The target is a 4-fold beta flower domain-containing protein from Sphingomonadales, possibly just one domain of it. Its site combines a few strand residues with loops and carries several arginines.

Target sequence: MYVYSTGGEPVGYVFETTIYDLDGTPLGRIVGCRVHRFDGTYVGEWFRDMVVRRPQARPRLIPAAEPPPPRPPVSASYNLRAVVDYGYPDCFGLLREGAYGQAAE

The starting design is an 84-residue minibinder: GKIYITAKLTKKFKKFARRELKRIYKKQGGDKEKLEDNSGEIMEQTIEDFAKENGVDYDPDNNEMFNQYDPVFFAVLEAFLRSV

Here is the predicted structure of the unmutated complex.
């Protein structure tokens, strides 16, 4: 199952509740309706196969977990989906930042 | 850590949560998608209502409490959505 950006582009995928980058790097976890880094910190909401910020959502902290092993890369060519603008900011980039180090210092 | 959900409370919470999901589902016209979209808010309110009714020490900022109830709520939600 693909993870999509708010722009309708596949940016990752889900396997056994773990979110992976398309290159197979584990990035974080889906727990209930929330997305967390493996250190347990909150990233955003799991909504319509996207990782987004919803203003009514309450961030939670969960226990840390070991990341699973990397998986094979996945092709995303020609796998766009229709875009619906829900008004929620895209938070997938925050999940990538946590996996590959901070992007902004 | 402190235990907020016992085996007895788990059984009661499952029954309470299913009843609340049924009520909300019917009130919203039988809309599965709306139930899923609002599941976080519904979970938070359901835990609060249950805790107050059953004498569980409620604190909305208590992550340990919510982490004990969270998986139970979402298991009930998944089963409810399959049943309707």
């Amino acid at each position: 199952m693909y993870v999509y950006s708010t722009g309708g582009e596949p940016v990752g995928y889900v396997f056994e509740t773990t979110i992976y980058d398309l290159d197979g790097t584990p990035l974080g976890r889906i727990v209930g309706c929330r997305v967390h880094r493996f250190d347990g910190t909150y990233v955003g909401e799991w909504f319509r196969d996207m990782v987004v910020r919803r203003p009514q959502a309450r961030p939670r902290l969960i226990p840390a977990a070991e990341p699973p092993p990397p998986r094979p890369p996945v092709s995303a060519s020609y796998n766009l989906r229709a875009v619906v603008d829900y008004g929620y900011p895209d938070c997938f980039g925050l999940l990538r930042e946590g996996a590959y180090g901070q992007a902004a210092e | 850590g402190k235990i907020y959900i016992t085996a007895k409370l788990t059984k009661k919470f499952k029954k309470f949560a299913r009843r609340e999901l049924k009520r909300i589902y019917k009130k919203q016209g039988g809309d599965k998608e709306k139930l899923e979209d609002n599941s976080g808010e519904i979970m938070e309110q359901t835990i609060e209502d249950f805790a107050k009714e059953n004498g569980v020490d409620y604190d909305p900022d208590n992550n340990e409490m919510f982490n004990q109830y969270d998986p139970v709520f979402f298991a009930v939600l998944e089963a409810f959505l399959r049943s309707v």

All structures and outcomes here are predictions, with no binding measurements behind them. Each variant makes one or two swaps in the parent sequence, meaning the best binder so far.

## Variant 1

Problem: Binder D37, in helix 2, rests against target F47, forms a salt bridge with R48 and shares a backbone hydrogen bond with R54. Binder N62, in a loop, grazes target R60. What follows from D to P at position 37 and N to I at position 62?

Solution: The variant scores far below the parent sequence and is dropped. No reliable pose emerges. Proline removes a charge and may distort the helix, but the two swaps' effects cannot be separated.

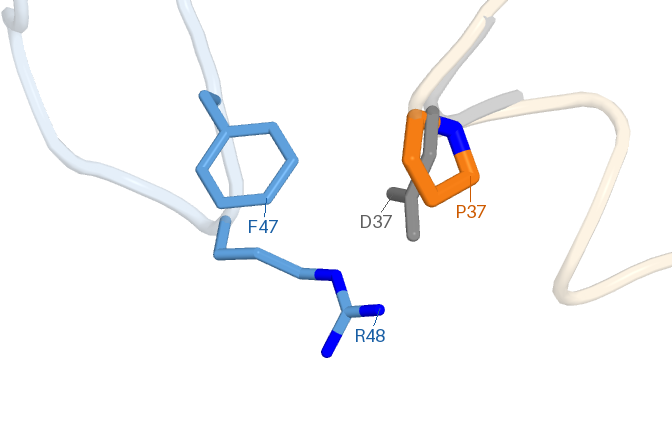
D to P at position 37, overlaid on the parent's pose near target F47 and R48, with the old side chain gray, the new one orange and target residues blue. Only one of the repeated predictions is pictured each time, with dashes for its possible hydrogen bonds; the text counts only contacts that most of the models share.

## Variant 2

Problem: Binder E41, in helix 3, pairs with target R54 and hydrogen bonds to Q56. Binder N67, in helix 4, hydrogen bonds to the backbone of target L61 and touches I62. How do E to H at position 41 and N to Y at position 67 fare?

Solution: The modelled interface deteriorates, so the parent stays. The binder's placement becomes uncertain, and lost polar contacts at either position could be responsible.

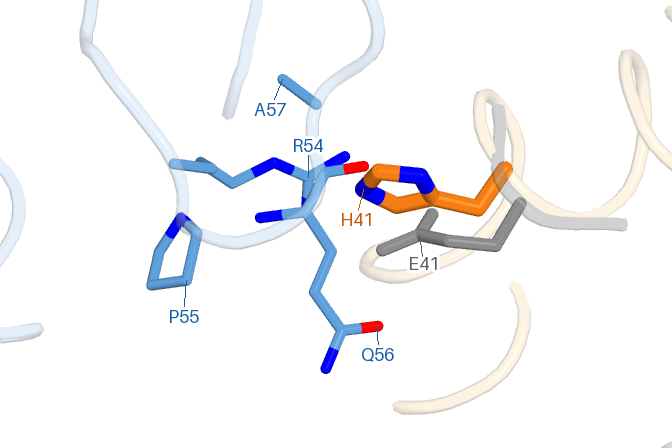
E to H at position 41, beside target R54 and Q56.

## Variant 3

Problem: Binder F74, in helix 4, lies against target G32 and C33, while binder E41 pairs with target R54. What comes of E to R at position 41 with F to Y at position 74?

Solution: The pair is computed to be strongly unfavorable and is discarded. With no dependable pose, the cause is conjecture: arginine may repel target R54, or the tyrosine hydroxyl may fit poorly against the target loop.

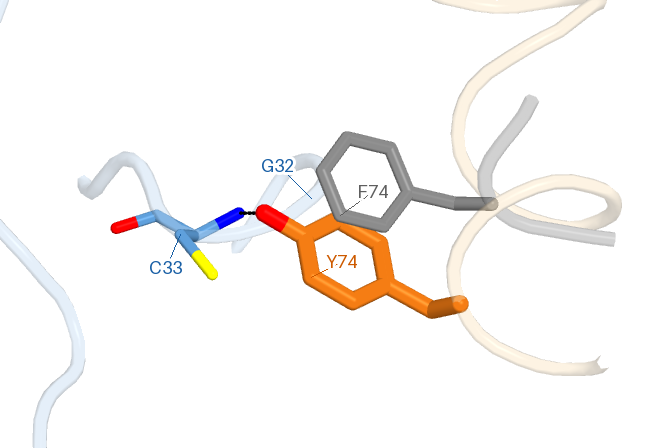
F to Y at position 74, beside target G32 and C33.

## Variant 4

Problem: Binder E44, in helix 3, forms a salt bridge with target R60. What does E to F at position 44 do?

Solution: The modelled interface deteriorates sharply, and E44 stays. The binder cannot be placed with confidence, plausibly because a bulky, uncharged ring cannot replace the acid's attraction to arginine.

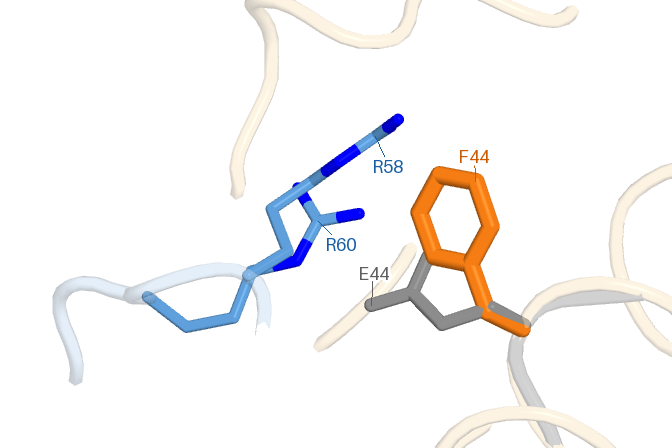
E to F at position 44, overlaid on the parent's pose near target R58 and R60.

## Variant 5

Problem: Binder E44 pairs with target R60, and binder F66, in helix 4, leans on the same arginine. What happens with E to D at position 44 and F to I at position 66?

Solution: The variant scores about level with the parent sequence, which is retained. D44 bridges to target R34 as well as R60, and I66 still touches R60, but binder E41 loses its hydrogen bond to target Q56. Preserving the charge and the nonpolar contact seems sufficient, though opposing effects could be cancelling.

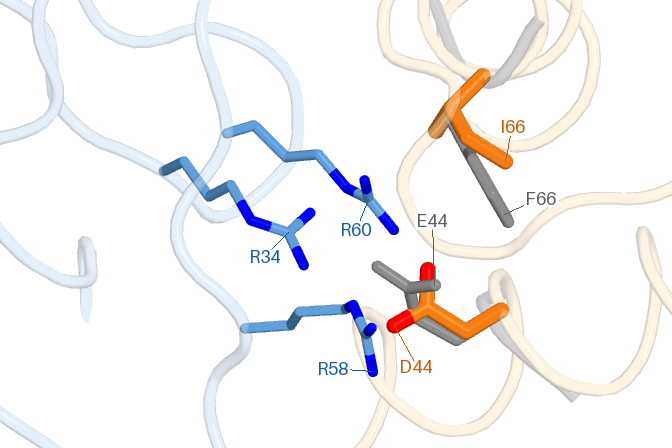
E to D at position 44 and F to I at position 66, with target R34, R58 and R60.

## Variant 6

Problem: Binder E33, in helix 2, lies along target R48 and forms a salt bridge with it. How does Y in its place, E to Y at position 33, compare?

Solution: The modelled interface holds roughly steady, and the swap is not adopted. Y33 only brushes R48, while binder E44 gains contact with target R58. This salt bridge appears dispensable, perhaps because binder D37 also pairs with R48.

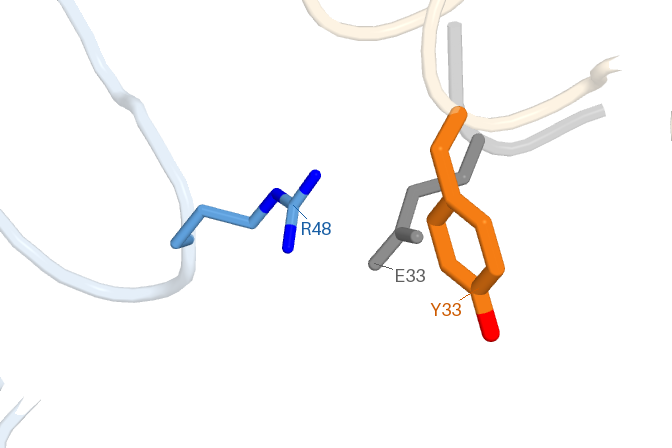
E to Y at position 33, beside target R48.

## Variant 7

Problem: With binder E44 paired to target R60, what is the effect of E to R at position 44?

Solution: This swap scores far below the parent sequence and is set aside. The prediction gives no trustworthy pose. Reversing the charge probably sets up repulsion with the nearby target arginines.

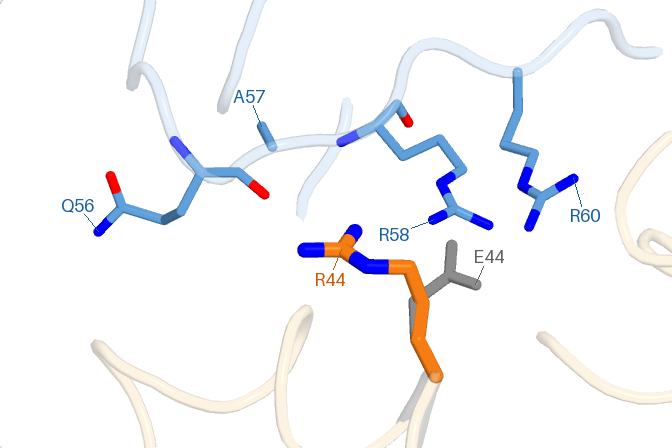
E to R at position 44, overlaid on the parent's pose near target Q56, R58 and R60.

## Variant 8

Problem: Binder P60, in a loop, makes backbone hydrogen bonds with target R58 and R60. Binder N63, in helix 4, touches target L61 and hydrogen bonds to its backbone. What results from P to E at position 60 and N to D at position 63?

Solution: The modelled interface improves, and both swaps enter the parent sequence. D63 keeps the L61 contacts and adds packing and a salt bridge with target R60, to which E60 retains a backbone bond. Elsewhere, binder E44 settles against target R58, and binder E41 loses its hydrogen bond to target Q56. Aspartate likely helps by adding charge in asparagine's shape, but neither swap is tested alone.

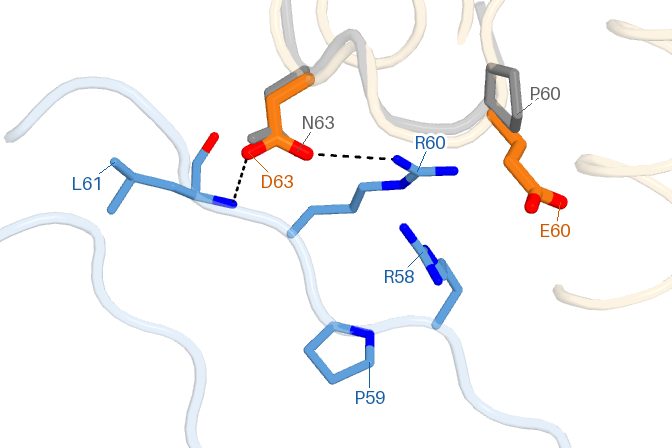
P to E at position 60 and N to D at position 63, with target R58, R60 and L61.

## Variant 9

Problem: Binder D63 now engages the side chain of target R60 and the backbone of L61. How does D to I at position 63 fare?

Solution: It is computed to be highly unfavorable, so D63 remains. No convincing pose is found. Isoleucine's side chain can supply neither the salt bridge nor the hydrogen bond, which probably explains the drop.

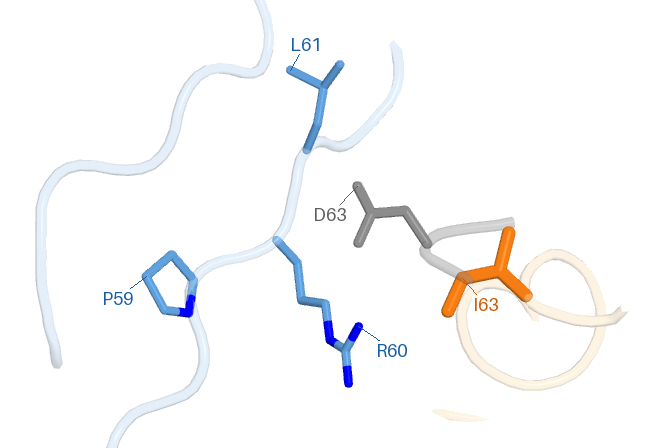
D to I at position 63, overlaid on the parent's pose near target P59, R60 and L61.

## Variant 10

Problem: Binder K34, in helix 2, has no consistent contact with the target. What does K to Y at position 34 do?

Solution: The variant scores above the parent sequence and replaces it. Y34 makes no lasting contact either, although binder E41 regains its hydrogen bond to target Q56. Direct contacts do not explain the gain; removing a positive charge may ease the approach to an arginine-rich surface.

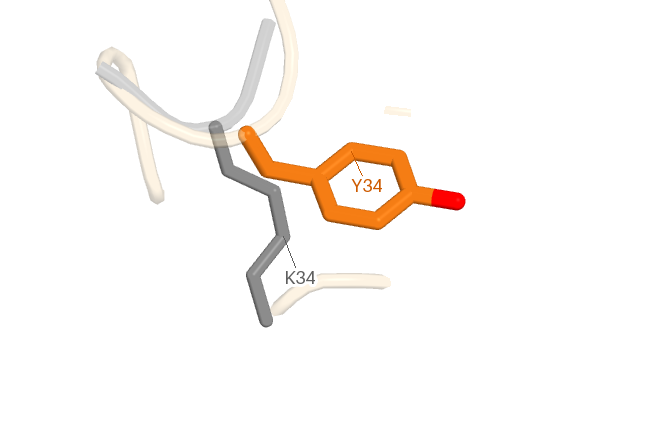
K to Y at position 34, with no target residue near enough to be drawn.

## Variant 11

Problem: Binder D37 contacts target F47, R48 and R54, and binder E44 now bridges to target R58 and R60. What follows from D to Y at position 37 and E to Q at position 44?

Solution: The modelled interface deteriorates greatly, and neither swap is kept. The binder's position is unresolved. Losing two acids that pair with arginines is a likely cause, though each one's share is unknown.

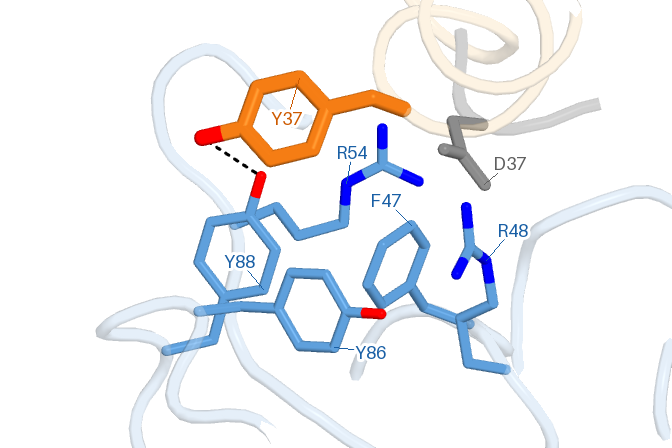
D to Y at position 37, with target F47, R48, R54, Y86 and Y88.

## Variant 12

Problem: Binder E33 pairs with target R48, while binder E41 engages target R54 and Q56. What comes of E to P at position 33 and E to A at position 41?

Solution: Together they score far below the parent sequence, which stands. No reliable arrangement is predicted. Since position 33 earlier tolerates tyrosine, its lost charge is a weaker suspect than proline disrupting helix 2 or alanine giving up the R54 salt bridge.

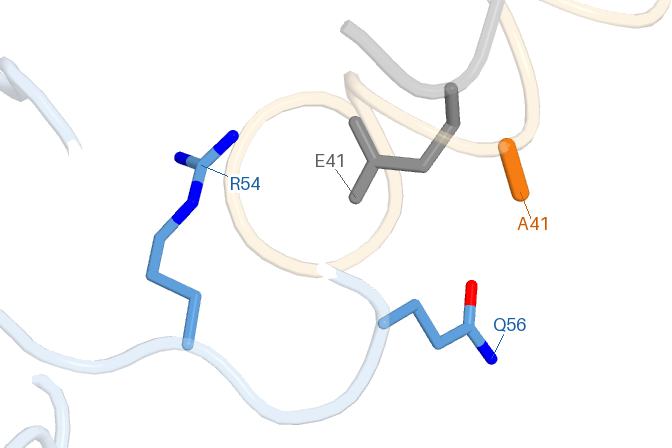
E to A at position 41, beside target R54 and Q56.

## Variant 13

Problem: Binder G40, in helix 3, just reaches target C33. What happens with G to R at position 40?

Solution: The swap is computed to be very unfavorable, and glycine stays. The complex has no well-defined pose. A long, positive side chain may crowd the target loop, repel target R34, or both.

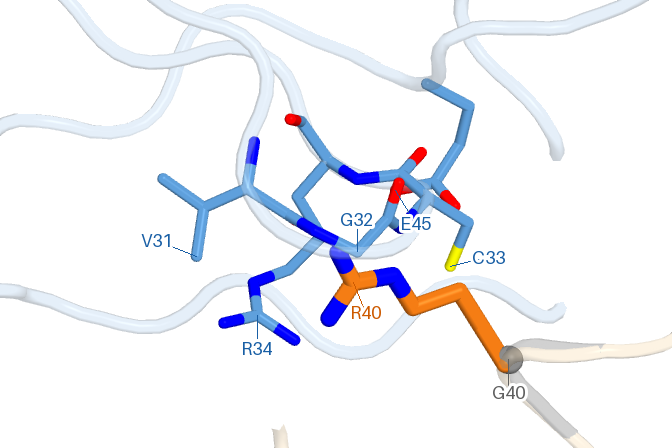
G to R at position 40, overlaid on the parent's pose near target G32, C33 and R34.

## Variant 14

Problem: Binder E44 lies against target R58 and forms salt bridges with R58 and R60. How does E to D at position 44 fare alone in the current parent sequence?

Solution: The modelled interface improves, and D44 is carried forward. Its salt bridge now goes to target R34. Binder D70 loses its own bridge to that arginine, and binder E41 loses its hydrogen bond to target Q56, so contacts alone do not explain the gain. The shorter acid may fit better here; the level result in variant 5 involves both a different parent and a second swap.

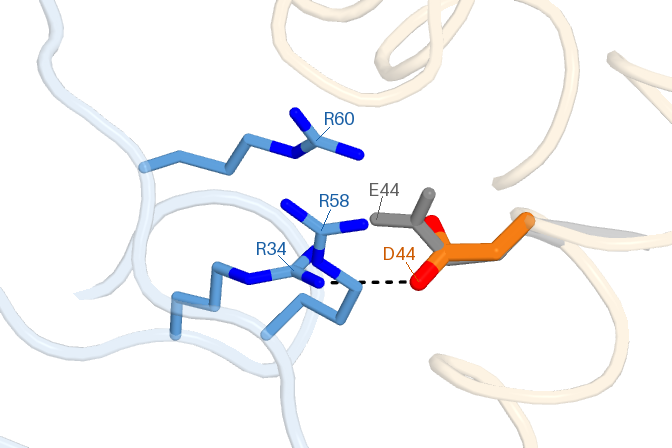
E to D at position 44, with target R34, R58 and R60.

## Variant 15

Problem: Binder D61, in a loop, pairs with target R58. Binder D70, in helix 4, skims target V31, G32 and R34. What results from D to E at position 61 and D to Y at position 70?

Solution: The variant scores far below the parent sequence and is abandoned. Y70 rests on V31 and G32 and hydrogen bonds to R34, while E61 loses the R58 bridge and only grazes target R60. The added packing apparently fails to offset that loss or the removal of an acid near R34.

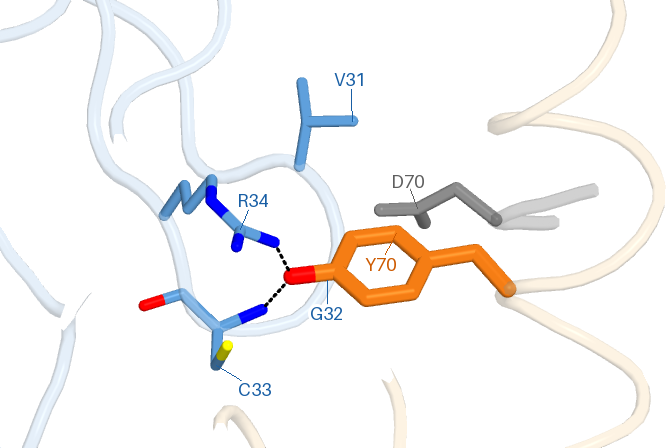
D to Y at position 70, with target V31, G32, C33 and R34.

## Variant 16

Problem: In helix 3, binder S39 lightly touches target C33, and binder M43 brushes target R34. What do S to P at position 39 and M to E at position 43 do?

Solution: The pair is computed to be favorable, and both swaps are kept. P39 nestles against C33, E43 forms a salt bridge with R34, and binder F66 gains contact with that arginine too. Proline may suit the first turn of the helix, and glutamate complements the target's charge, but either could account for the gain.

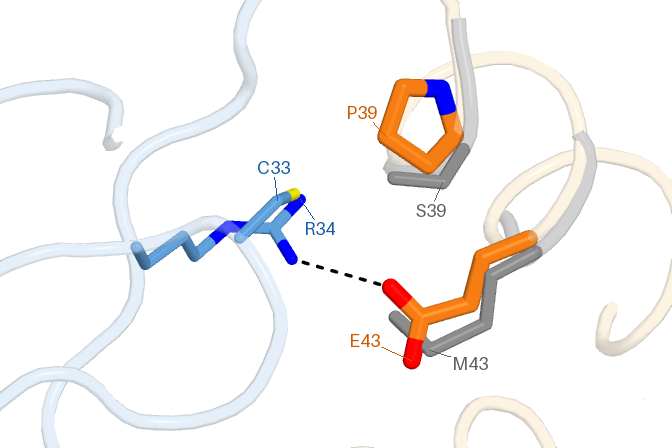
S to P at position 39 and M to E at position 43, beside target C33 and R34.

## The final design

Variant 16 is the best overall, scoring far above the start with a confidently predicted interface. It carries Y34, P39, E43, D44, E60 and D63.

Final sequence: GKIYITAKLTKKFKKFARRELKRIYKKQGGDKEYLEDNPGEIEDQTIEDFAKENGVDYDEDNDEMFNQYDPVFFAVLEAFLRSV

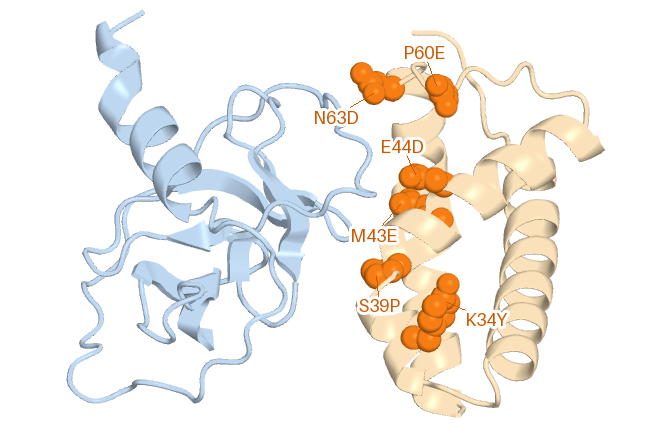
The final complex, with the target pale blue, the binder pale orange and side chains that differ from the start as orange spheres.

The predictions favor a binder that meets this target's arginines with acids. Binder D37 pairs with target R48, E41 with R54, E43 with R34, D44 with R34 and R58, E60 with R58, and D63 with R60. The clearest single-swap evidence supports aspartate at positions 44 and 63, whereas the acid at position 33 appears optional.

Around these charges, the favored design uses short polar side chains, D63 and N67, to hydrogen bond to the backbone of target L61. Nonpolar binder residues supply packing: P39 against target C33, F74 against G32 and C33, and F66 along R34 and R60. Outside the contact surface, tyrosine is preferred to lysine at binder position 34.

The predictions argue against arginine at binder positions 40 and 44, and against trading the acids at 44 and 63 for hydrophobic residues. Paired swaps also suggest caution with proline in helix 2 and with removing the acids at 37, 41 or 70.